Student: The target is a flavoprotein with this sequence: MPQNEREPTADSAKAVPEFGGRRLLLVNSGAVAVMHLPFWLNWISTNYPDLQIQAVVTPSAQRFVSQDALTLLTGRRAHLDRWPAQTDTGALHAQWVEWADCALVYPATLNYLGRLASGLGDSPSLLALQCAATIPIVVAPSLPPGATDNPIVQENLRRLATRPNLVVAPTQPARSATTGRRDAAGAVPVWSAIVLLERCRRALAGTGDEQVTPHRTTQPIRSA

The starting minibinder has this sequence: MKKQSYTLTTTKNGKKYKVERWPLLKVAVIFDEDGEVVEIAEADAVEVDGEVLITLINSKVKAE

Co-folded model of the target and the binder:
Amino acid sequence: MPQNEREPTADSAKAVPEFGGRRLLLVNSGAVAVMHLPFWLNWISTNYPDLQIQAVVTPSAQRFVSQDALTLLTGRRAHLDRWPAQTDTGALHAQWVEWADCALVYPATLNYLGRLASGLGDSPSLLALQCAATIPIVVAPSLPPGATDNPIVQENLRRLATRPNLVVAPTQPARSATTGRRDAAGAVPVWSAIVLLERCRRALAGTGDEQVTPHRTTQPIRSA
Amino acid sequence: MKKQSYTLTTTKNGKKYKVERWPLLKVAVIFDEDGEVVEIAEADAVEVDGEVLITLINSKVKAE
């Protein structure tokens, strides 16, 4: 029985996308896909050795990956996504926004996406992402079965996509712990999220460049 | 950033792929019939006579 379908080729070569980000704010919310983070962080450190990662893990994500594991894998102290008991002069969200040149929410739970879409800033990472207007942001949804058919969820995703610096990554079928079937809408692989993040980064950088592009040379076909 | 969705049917064997494209990123994510991501490719679009034509650059999905 040959399962060796020759060509799912996009990943048979293990292509490593180009990535120009240098300081990544990585927010990990509590979907099962977070269990794959150690593999992906090792992959990232291997292929992007100069990328600095500030991991921020939500309380619910800690059920699947520890701050200590994330600290070890990134070489940088991971933070719990909760306001500290003591108020410091350096608000965490402002420090992260100033430091980061790109951000990734991986995975992004239904709850995290809804809070972000609603403009809430009730955790340090949420507030940071609400305030980060100029860096590229990718959110990679990981949704339980049925959520993608919910029009309120879809509207939240559309609202997020109105931000000029934010890309909502597509989902792919994933196994549901509840049904045992591939009926959940899981996060894309991190390599895919990195491609989207780099393309977003380039698009934002090119906005001021005003491309010497078809707009100028062709007086274009404005046709819609 | 907004995205648009398409179905791409290859001429080689009529195989269908779902394609999601972000115009401002000039990129498309290509999914097979099982919904798995099989490729992310640079993509441009041109409108001709009210029809949108998507060009995937250096994509392995294009049929010969």

Tutor: Every structure we discuss, and every gain, loss or lack of change, is a computational estimate rather than a measurement.

Student: Take E39L. The binder's Glu39, on strand 4, makes no consistent contact with the target. What does leucine do there?

Tutor: Predicted affinity decreases, so the starting design remains the current lead. The mutant cannot be placed reliably on the target, which leaves no contacts to explain the loss.

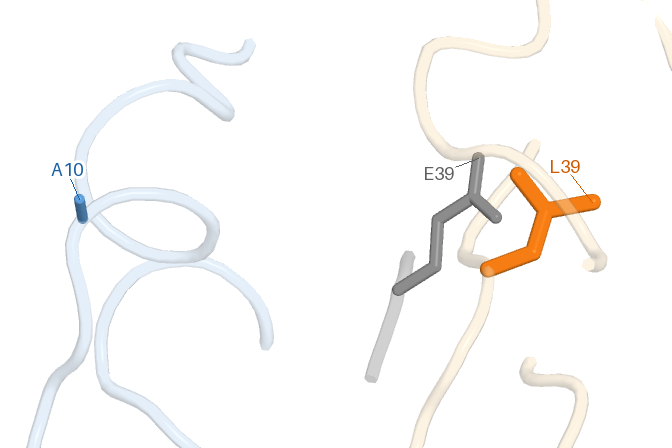
E39L is shown with target Ala10, the old side chain in gray, the new one in orange and the target in blue. Throughout, dashed lines are the polar contacts of just the one model drawn; the text counts only contacts that most of the models share.

Student: What about L8A? The binder's Leu8, on strand 1, also lacks a steady partner.

Tutor: That is a predicted gain, and the mutant becomes the current lead. Ala8 rests against target Ile221 and Ser223. Nearby, binder Thr7 gains a backbone hydrogen bond with target Ala224, and binder Thr10 meets Ile221. The smaller side chain probably lets the target's C-terminal tail lie closer to the strand.

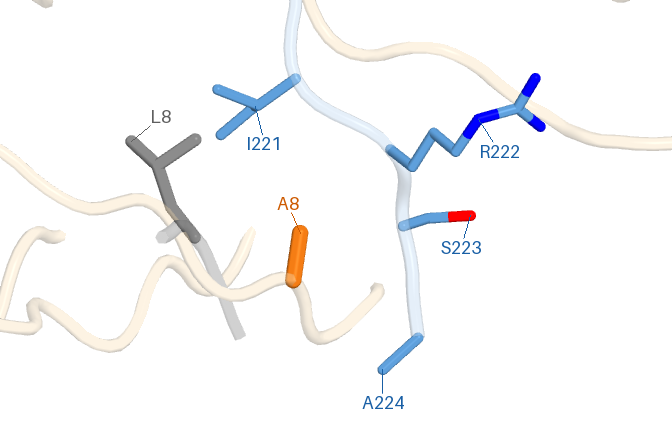
L8A is shown with target Ile221 through Ala224, the old binder overlaid on the new pose.

Student: Consider M1L+L53P+K62F. Met1 makes backbone hydrogen bonds with target Ala161, Arg163 and Leu166 and touches Val167. Leu53, on strand 5, lies against target Arg222, and the loop residue Lys62 contacts target Gln219.

Tutor: Predicted affinity is about the same, so these mutations are not kept. Leu1 preserves the backbone bonds, which need no particular side chain. Pro53 and Phe62 only graze the target's tail and some packing on its Ile221 disappears, while binder Trp22 picks up target Leu196.

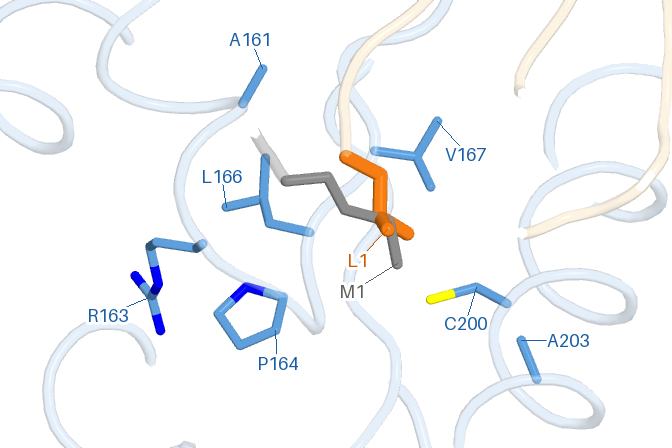
M1L is shown with target residues including Ala161, Arg163, Leu166 and Val167.

Student: And A8Q+F31K+D34W? Ala8 touches target Ile221 and Ser223, Phe31 on strand 3 covers target Pro170, and the loop residue Asp34 has a backbone hydrogen bond to target Arg182.

Tutor: This is expected to be a weaker binder. The pose shifts, Gln8 only brushes target Ile221, and the bond to target Ala224 goes. Lys31 trades nonpolar packing for a hydrogen bond to the backbone of target Thr171, while Trp34 keeps the Arg182 bond. Crowding at position 8 or losing the ring at 31 could each be responsible.

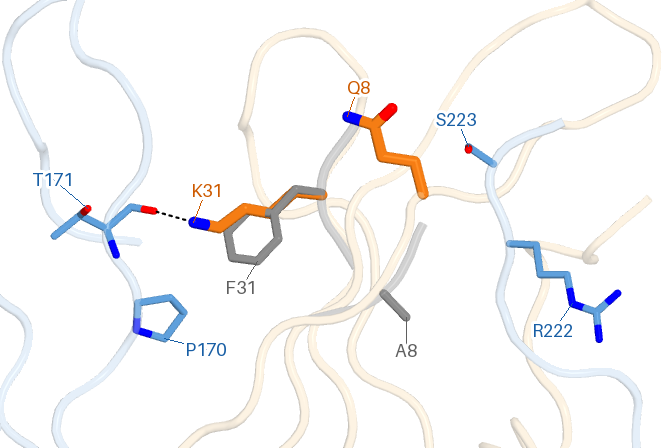
A8Q and F31K are shown with target Pro170, Thr171, Arg222 and Ser223, the old binder overlaid on the new pose.

Student: A8Y+L56Q+I57H changes Ala8 again. Leu56, on strand 5, pairs its backbone with target Gln219 and lies against Ile221, and the binder's loop residue Ile57 skims target His215 and Thr218. How does it fare?

Tutor: The predicted loss is large, and no dependable pose emerges. A bulky residue at 8 and a polar one at 56 might both disturb the packing around target Ile221, but the mutations cannot be judged separately.

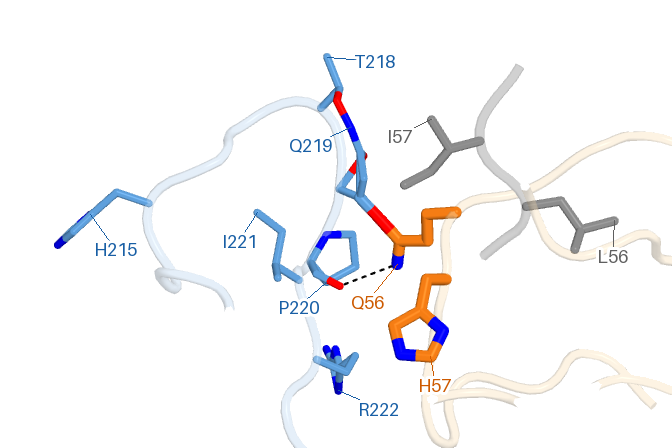
L56Q and I57H are shown with target His215 and Thr218 through Arg222.

Student: What happens with G35M? That loop glycine lightly touches target Gln172, Pro173 and Arg182.

Tutor: It is predicted to destabilize the complex. Met35 does pack against target Pro173, but binder Lys62 loses its hydrogen bond to target Gln219. Glycine allows backbone angles that other residues resist, so the loop may pay more in strain than it earns in contact.

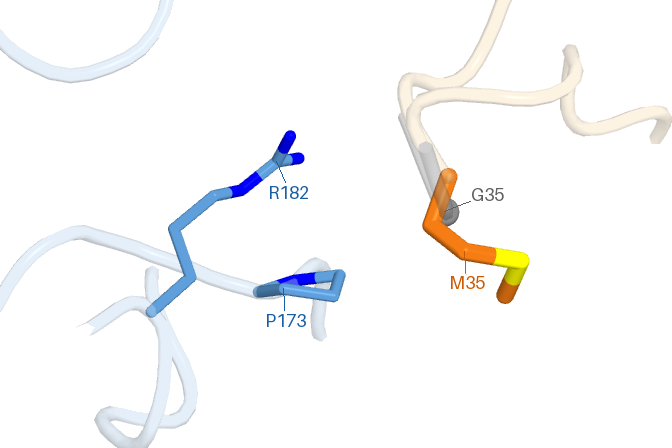
G35M is shown with target Pro173 and Arg182.

Student: Then W22Y, on strand 2, where the tryptophan sits against target Ala169 and Pro170?

Tutor: Predicted affinity increases greatly, making this the current lead. Tyr22 packs against target Val167 and Pro170 and hydrogen-bonds to the backbone of Val168. Binder Gln4 now engages target Leu166 and Val167, as binder Met1 gives up its bonds to target Arg163 and Leu166. Tyrosine likely suits this edge of a target strand because it offers a ring to the nonpolar side chains and a hydroxyl to the exposed backbone.

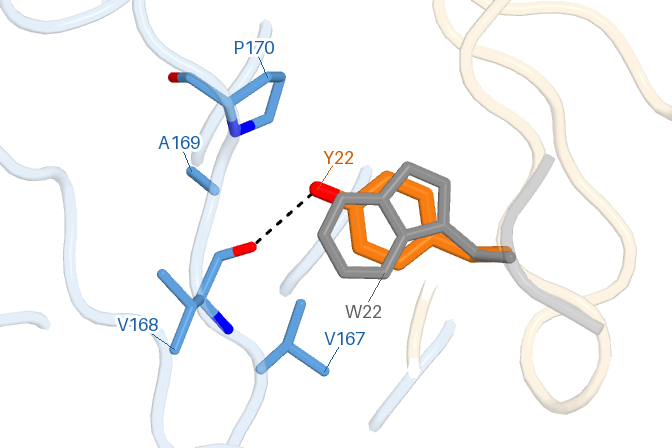
W22Y is shown with target Val167 through Pro170.

Student: How about T10F+E36Y+K62F? Thr10 and Lys62 both touch target Ile221. Glu36, in a loop, forms salt bridges with target Arg6 and Arg182 but lies near the target's like-charged Glu5.

Tutor: Together they are predicted to stabilize the complex, and all are carried forward. Tyr36 lies against target Gln172, Pro173 and Arg182 and hydrogen-bonds to that arginine. Phe10 meets target Gln219, and Phe62 meets target Thr217. Added packing and relief of charge repulsion may help, though no single mutation can take the credit.

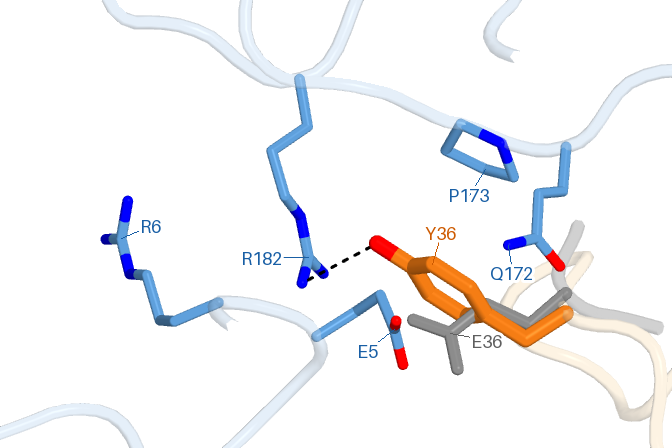
E36Y is shown with target Glu5, Arg6, Gln172, Pro173 and Arg182.

Student: Does K12H matter? Lys12 is on strand 1, with no lasting target contact.

Tutor: Predicted affinity hardly moves, and the current lead keeps lysine. His12 finds no partner either, as one might expect of a position outside the interface.

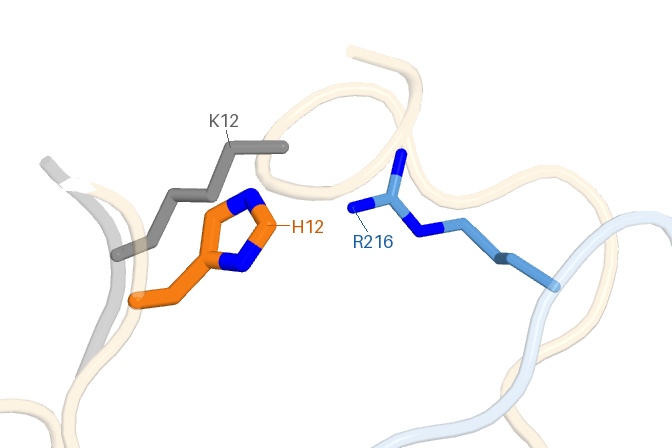
K12H is shown with target Arg216.

Student: In the current lead, Glu39 just grazes target Trp191. What if E39K reverses its charge?

Tutor: That gives a predicted loss. Lys39 grazes the same tryptophan, so the contacts offer no explanation. Since both leucine and lysine fall short of glutamate, the negative charge may help through longer-range electrostatics or the binder's own fold.

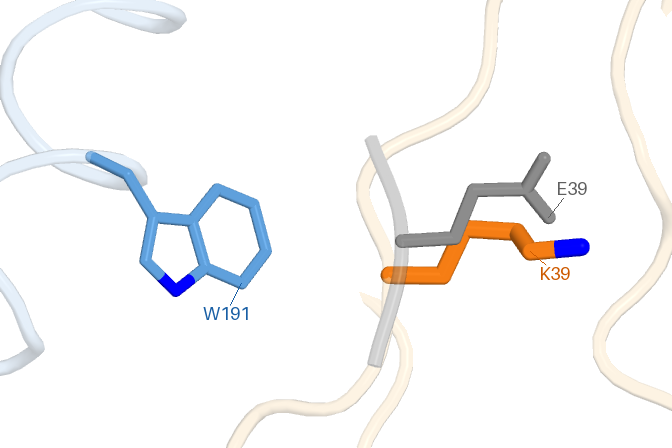
E39K is shown with target Trp191.

Student: Take F10N+Y36E+L53F. Phe10 touches target Gln219, Tyr36 covers target Gln172, Pro173 and Arg182, and Leu53 now rests on target Thr218 and Pro220.

Tutor: Predicted affinity decreases sharply. Asn10 has no steady contact, Glu36 only skims target Gln172 and Arg182, and Phe53 scarcely reaches target Ile221. Binder Gln4 also loses contacts with target Ala161, Leu166 and Val167. Several patches loosen at once, which may explain the size of the drop.

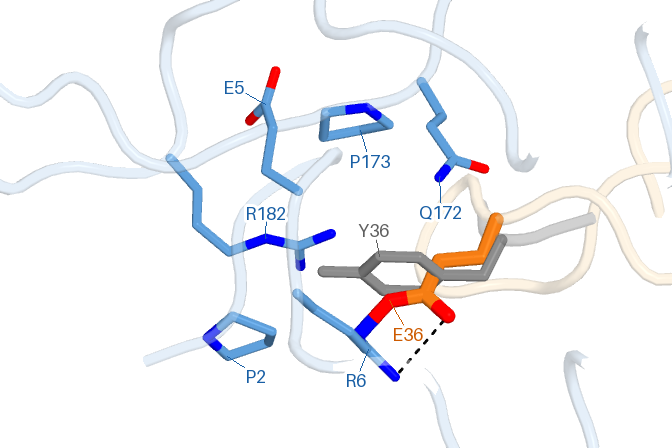
Y36E is shown with target residues including Arg6, Gln172, Pro173 and Arg182.

Student: What about Q4I alone? Gln4, in the binder's N-terminal loop, touches target Ala161 and Val167 and hydrogen-bonds to the target backbone at Leu166 and Val168.

Tutor: The mutant is expected to bind more weakly. Ile4 makes no consistent contact, despite the nonpolar target residues nearby. The glutamine amide can both donate and accept hydrogen bonds, and those probably hold this segment against the target strand. Isoleucine's side chain can do neither.

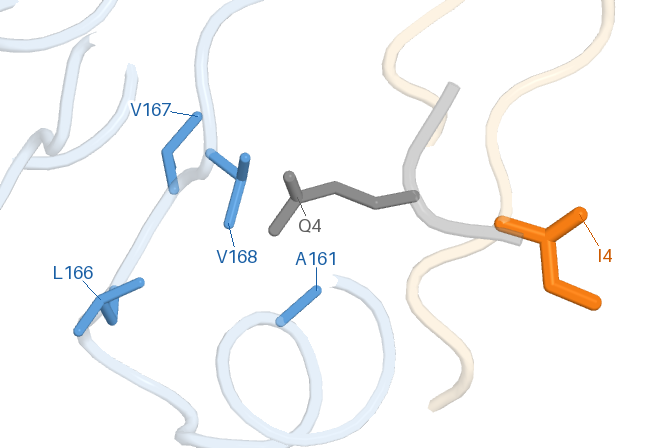
Q4I is shown with target Ala161, Leu166, Val167 and Val168.

Student: And Y22T+L25Y+E39V? Tyr22 contacts target Val167, Val168, Pro170 and Leu196. The binder's loop residue Leu25 nestles against target Val167, Arg199 and Cys200, and binder Glu39 brushes target Trp191.

Tutor: The combination is predicted to destabilize the complex. Thr22 and Val39 have no steady partners, and the pose shifts, putting Tyr25 on target Ala169 and Pro170 while binder Gln4 loses contacts. The new ring may partly fill the space Tyr22 leaves, at the cost of displacing the binder, but any of these mutations could contribute.

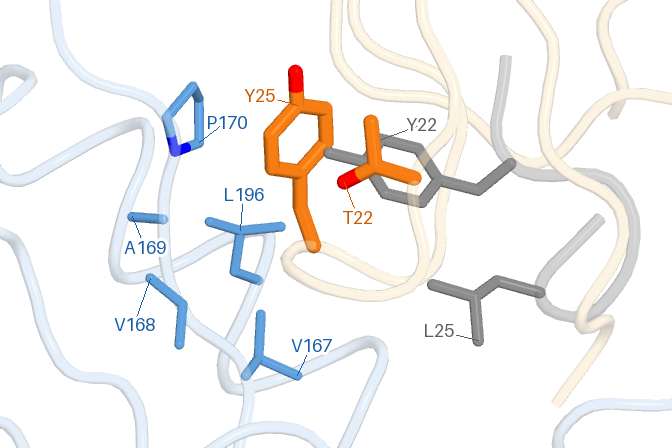
L25Y and Y22T are shown with target Val167 through Pro170 and Leu196, the old binder overlaid on the new pose.

Student: What does L25K do by itself? Besides that packing, Leu25 has a backbone hydrogen bond to target Arg199.

Tutor: It brings a large predicted loss. Lys25 still touches target Val167 and Cys200 and bonds to the backbone of target Pro164, but it leaves Arg199, and binder Gln4 loses contacts again. This largely nonpolar site seems to suit a branched hydrocarbon much better than a flexible, charged side chain.

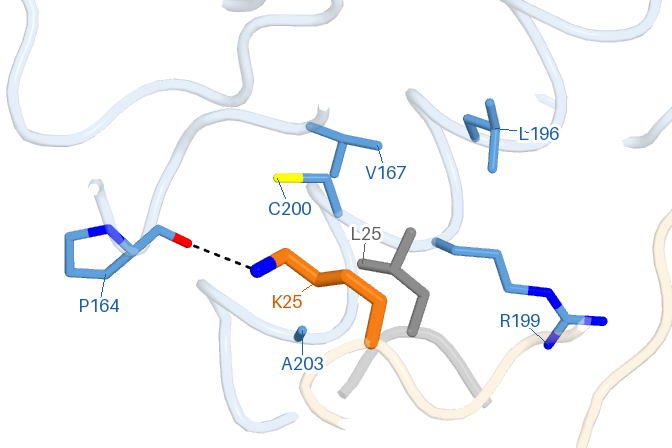
L25K is shown with target residues including Pro164, Val167, Arg199 and Cys200.

Student: Consider Y36E+L53T+T55K. Tyr36 and Leu53 have the contacts we just covered, and Thr55 on strand 5 touches target Arg216 and pairs its backbone with target Thr217.

Tutor: The predicted effect is neutral, so the current lead stands. Glu36 forms a salt bridge with target Arg182, Thr53 retains target Pro220, and Lys55 meets target Thr218. Glutamate at 36 is tolerated in this company, which suggests that it does not by itself account for the predicted loss with F10N+Y36E+L53F.

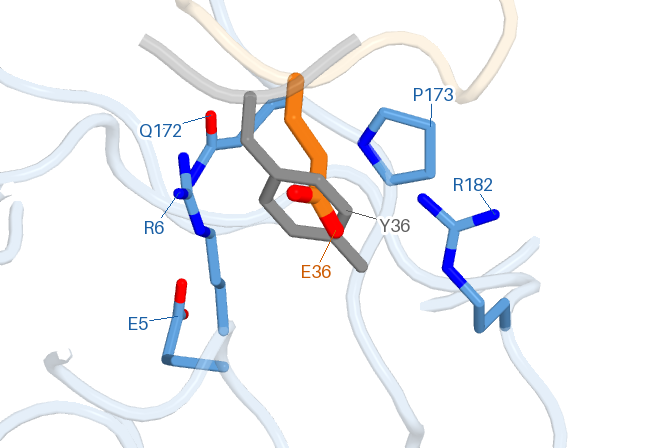
Y36E is shown with target Glu5, Arg6, Gln172, Pro173 and Arg182.

Student: How does F10T+R21F+E42D fare? Phe10 lies on target Gln219, Arg21 on strand 2 grazes target Ile221, and Glu42 on strand 4 just reaches target Asp209.

Tutor: It is expected to be a stronger binder and becomes the current lead. Asp42 forms a salt bridge with target Arg199, Thr10 returns to target Ile221, and Phe21 has no steady contact. Binder Thr7 and Lys26 gain backbone hydrogen bonds with target Ala224 and Arg199, respectively. The new charge pair is a plausible contributor, though no mutant isolates it.

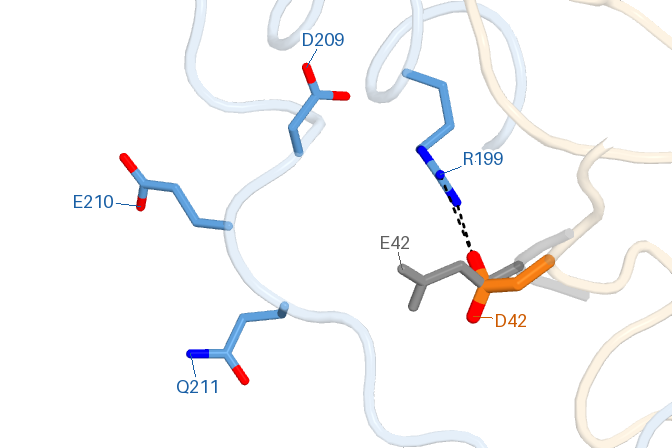
E42D is shown with target Arg199, Asp209, Glu210 and Gln211.

Student: What about M1L+A28G+Y36N? Neither Met1 nor Ala28, on strand 3, holds the target in the current lead. Tyr36 touches target Arg6, Gln172 and Pro173 and hydrogen-bonds to Arg182.

Tutor: Predicted affinity is essentially unchanged, and the mutations are not kept. Leu1 and Gly28 stay out of the interface, while Asn36 preserves the hydrogen bond to target Arg182. The ring at 36 appears dispensable here.

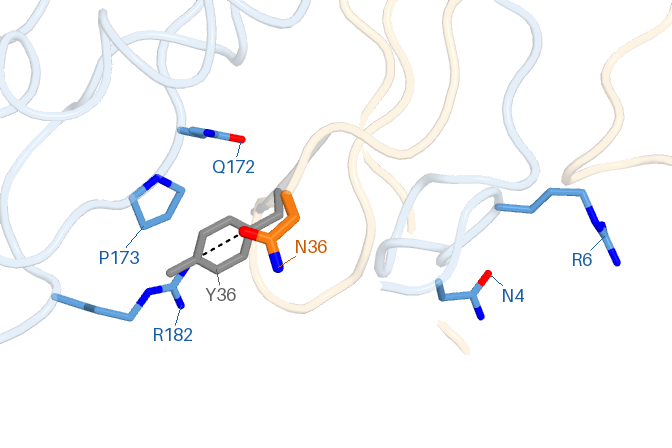
Y36N is shown with target Asn4, Arg6, Gln172, Pro173 and Arg182.

Student: And T10K+Y36F+V52I? Thr10 touches target Ile221, Tyr36 has that bond to target Arg182, and Val52 on strand 5 pairs its backbone with target Ser223.

Tutor: There is no clear predicted gain or loss, so the current lead stays. Lys10 reaches target Thr218 and Ile221, and Ile52 keeps the backbone pairing. Phe36 loses the hydrogen bond but packs against target Gln172, Pro173 and Arg182. Position 36 seems able to manage with either packing or a polar link.

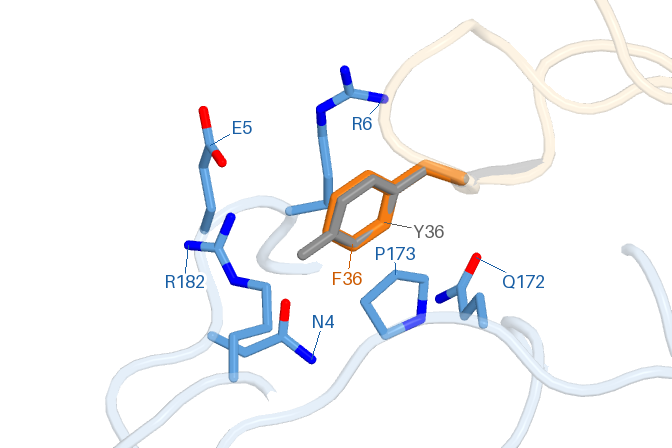
Y36F is shown with target residues including Arg6, Gln172, Pro173 and Arg182.

Student: Which design comes out best overall?

Tutor: The current lead, which differs from the start by L8A+R21F+W22Y+E36Y+E42D+K62F, with position 10 back to threonine. It is expected to be a far stronger binder than the start, and its interface is modelled with confidence. Its sequence is: MKKQSYTATTTKNGKKYKVEFYPLLKVAVIFDEDGYVVEIADADAVEVDGEVLITLINSKVFAE

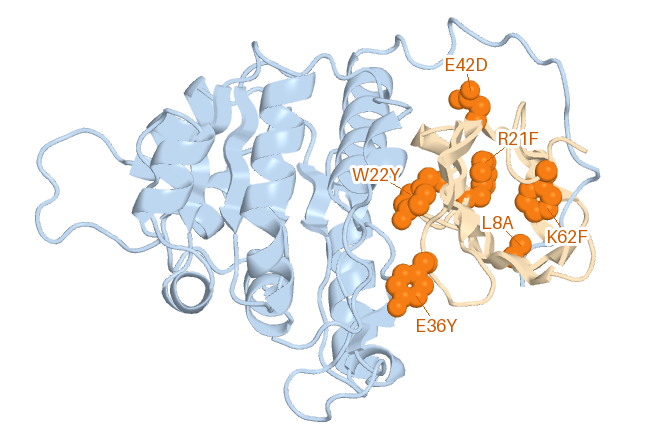
The whole final complex is shown with the target in pale blue, the binder in pale orange and the side chains that differ from the start as orange spheres.

Student: So what does this target want from a binder?

Tutor: The predictions most clearly favor a grip on the target strand from Leu166 to Val168 and the neighboring helix. On the binder, that means glutamine at 4 and tyrosine at 22 to hydrogen-bond to the target backbone, and leucine at 25 against target Val167, Arg199 and Cys200. Nonpolar packing continues with binder Val29 and Phe31 on target Pro170, and binder Val37 and Ile40 on target Trp191, though none of those is varied alone.

The target's tail pairs with the backbone of binder strand 5, and beside it the predictions favor a small residue at binder position 8 and, less certainly, a nonpolar one at 56. Aspartate at 42, facing target Arg199, looks useful, while position 36 accepts aromatic or polar side chains that reach target Arg182. Both of those readings rest on combined mutations.

The predictions argue against bulk at binder position 8, isoleucine at 4 and lysine at 25. They also favor keeping the binder's Gly35 and Glu39, even though neither makes much contact with the target.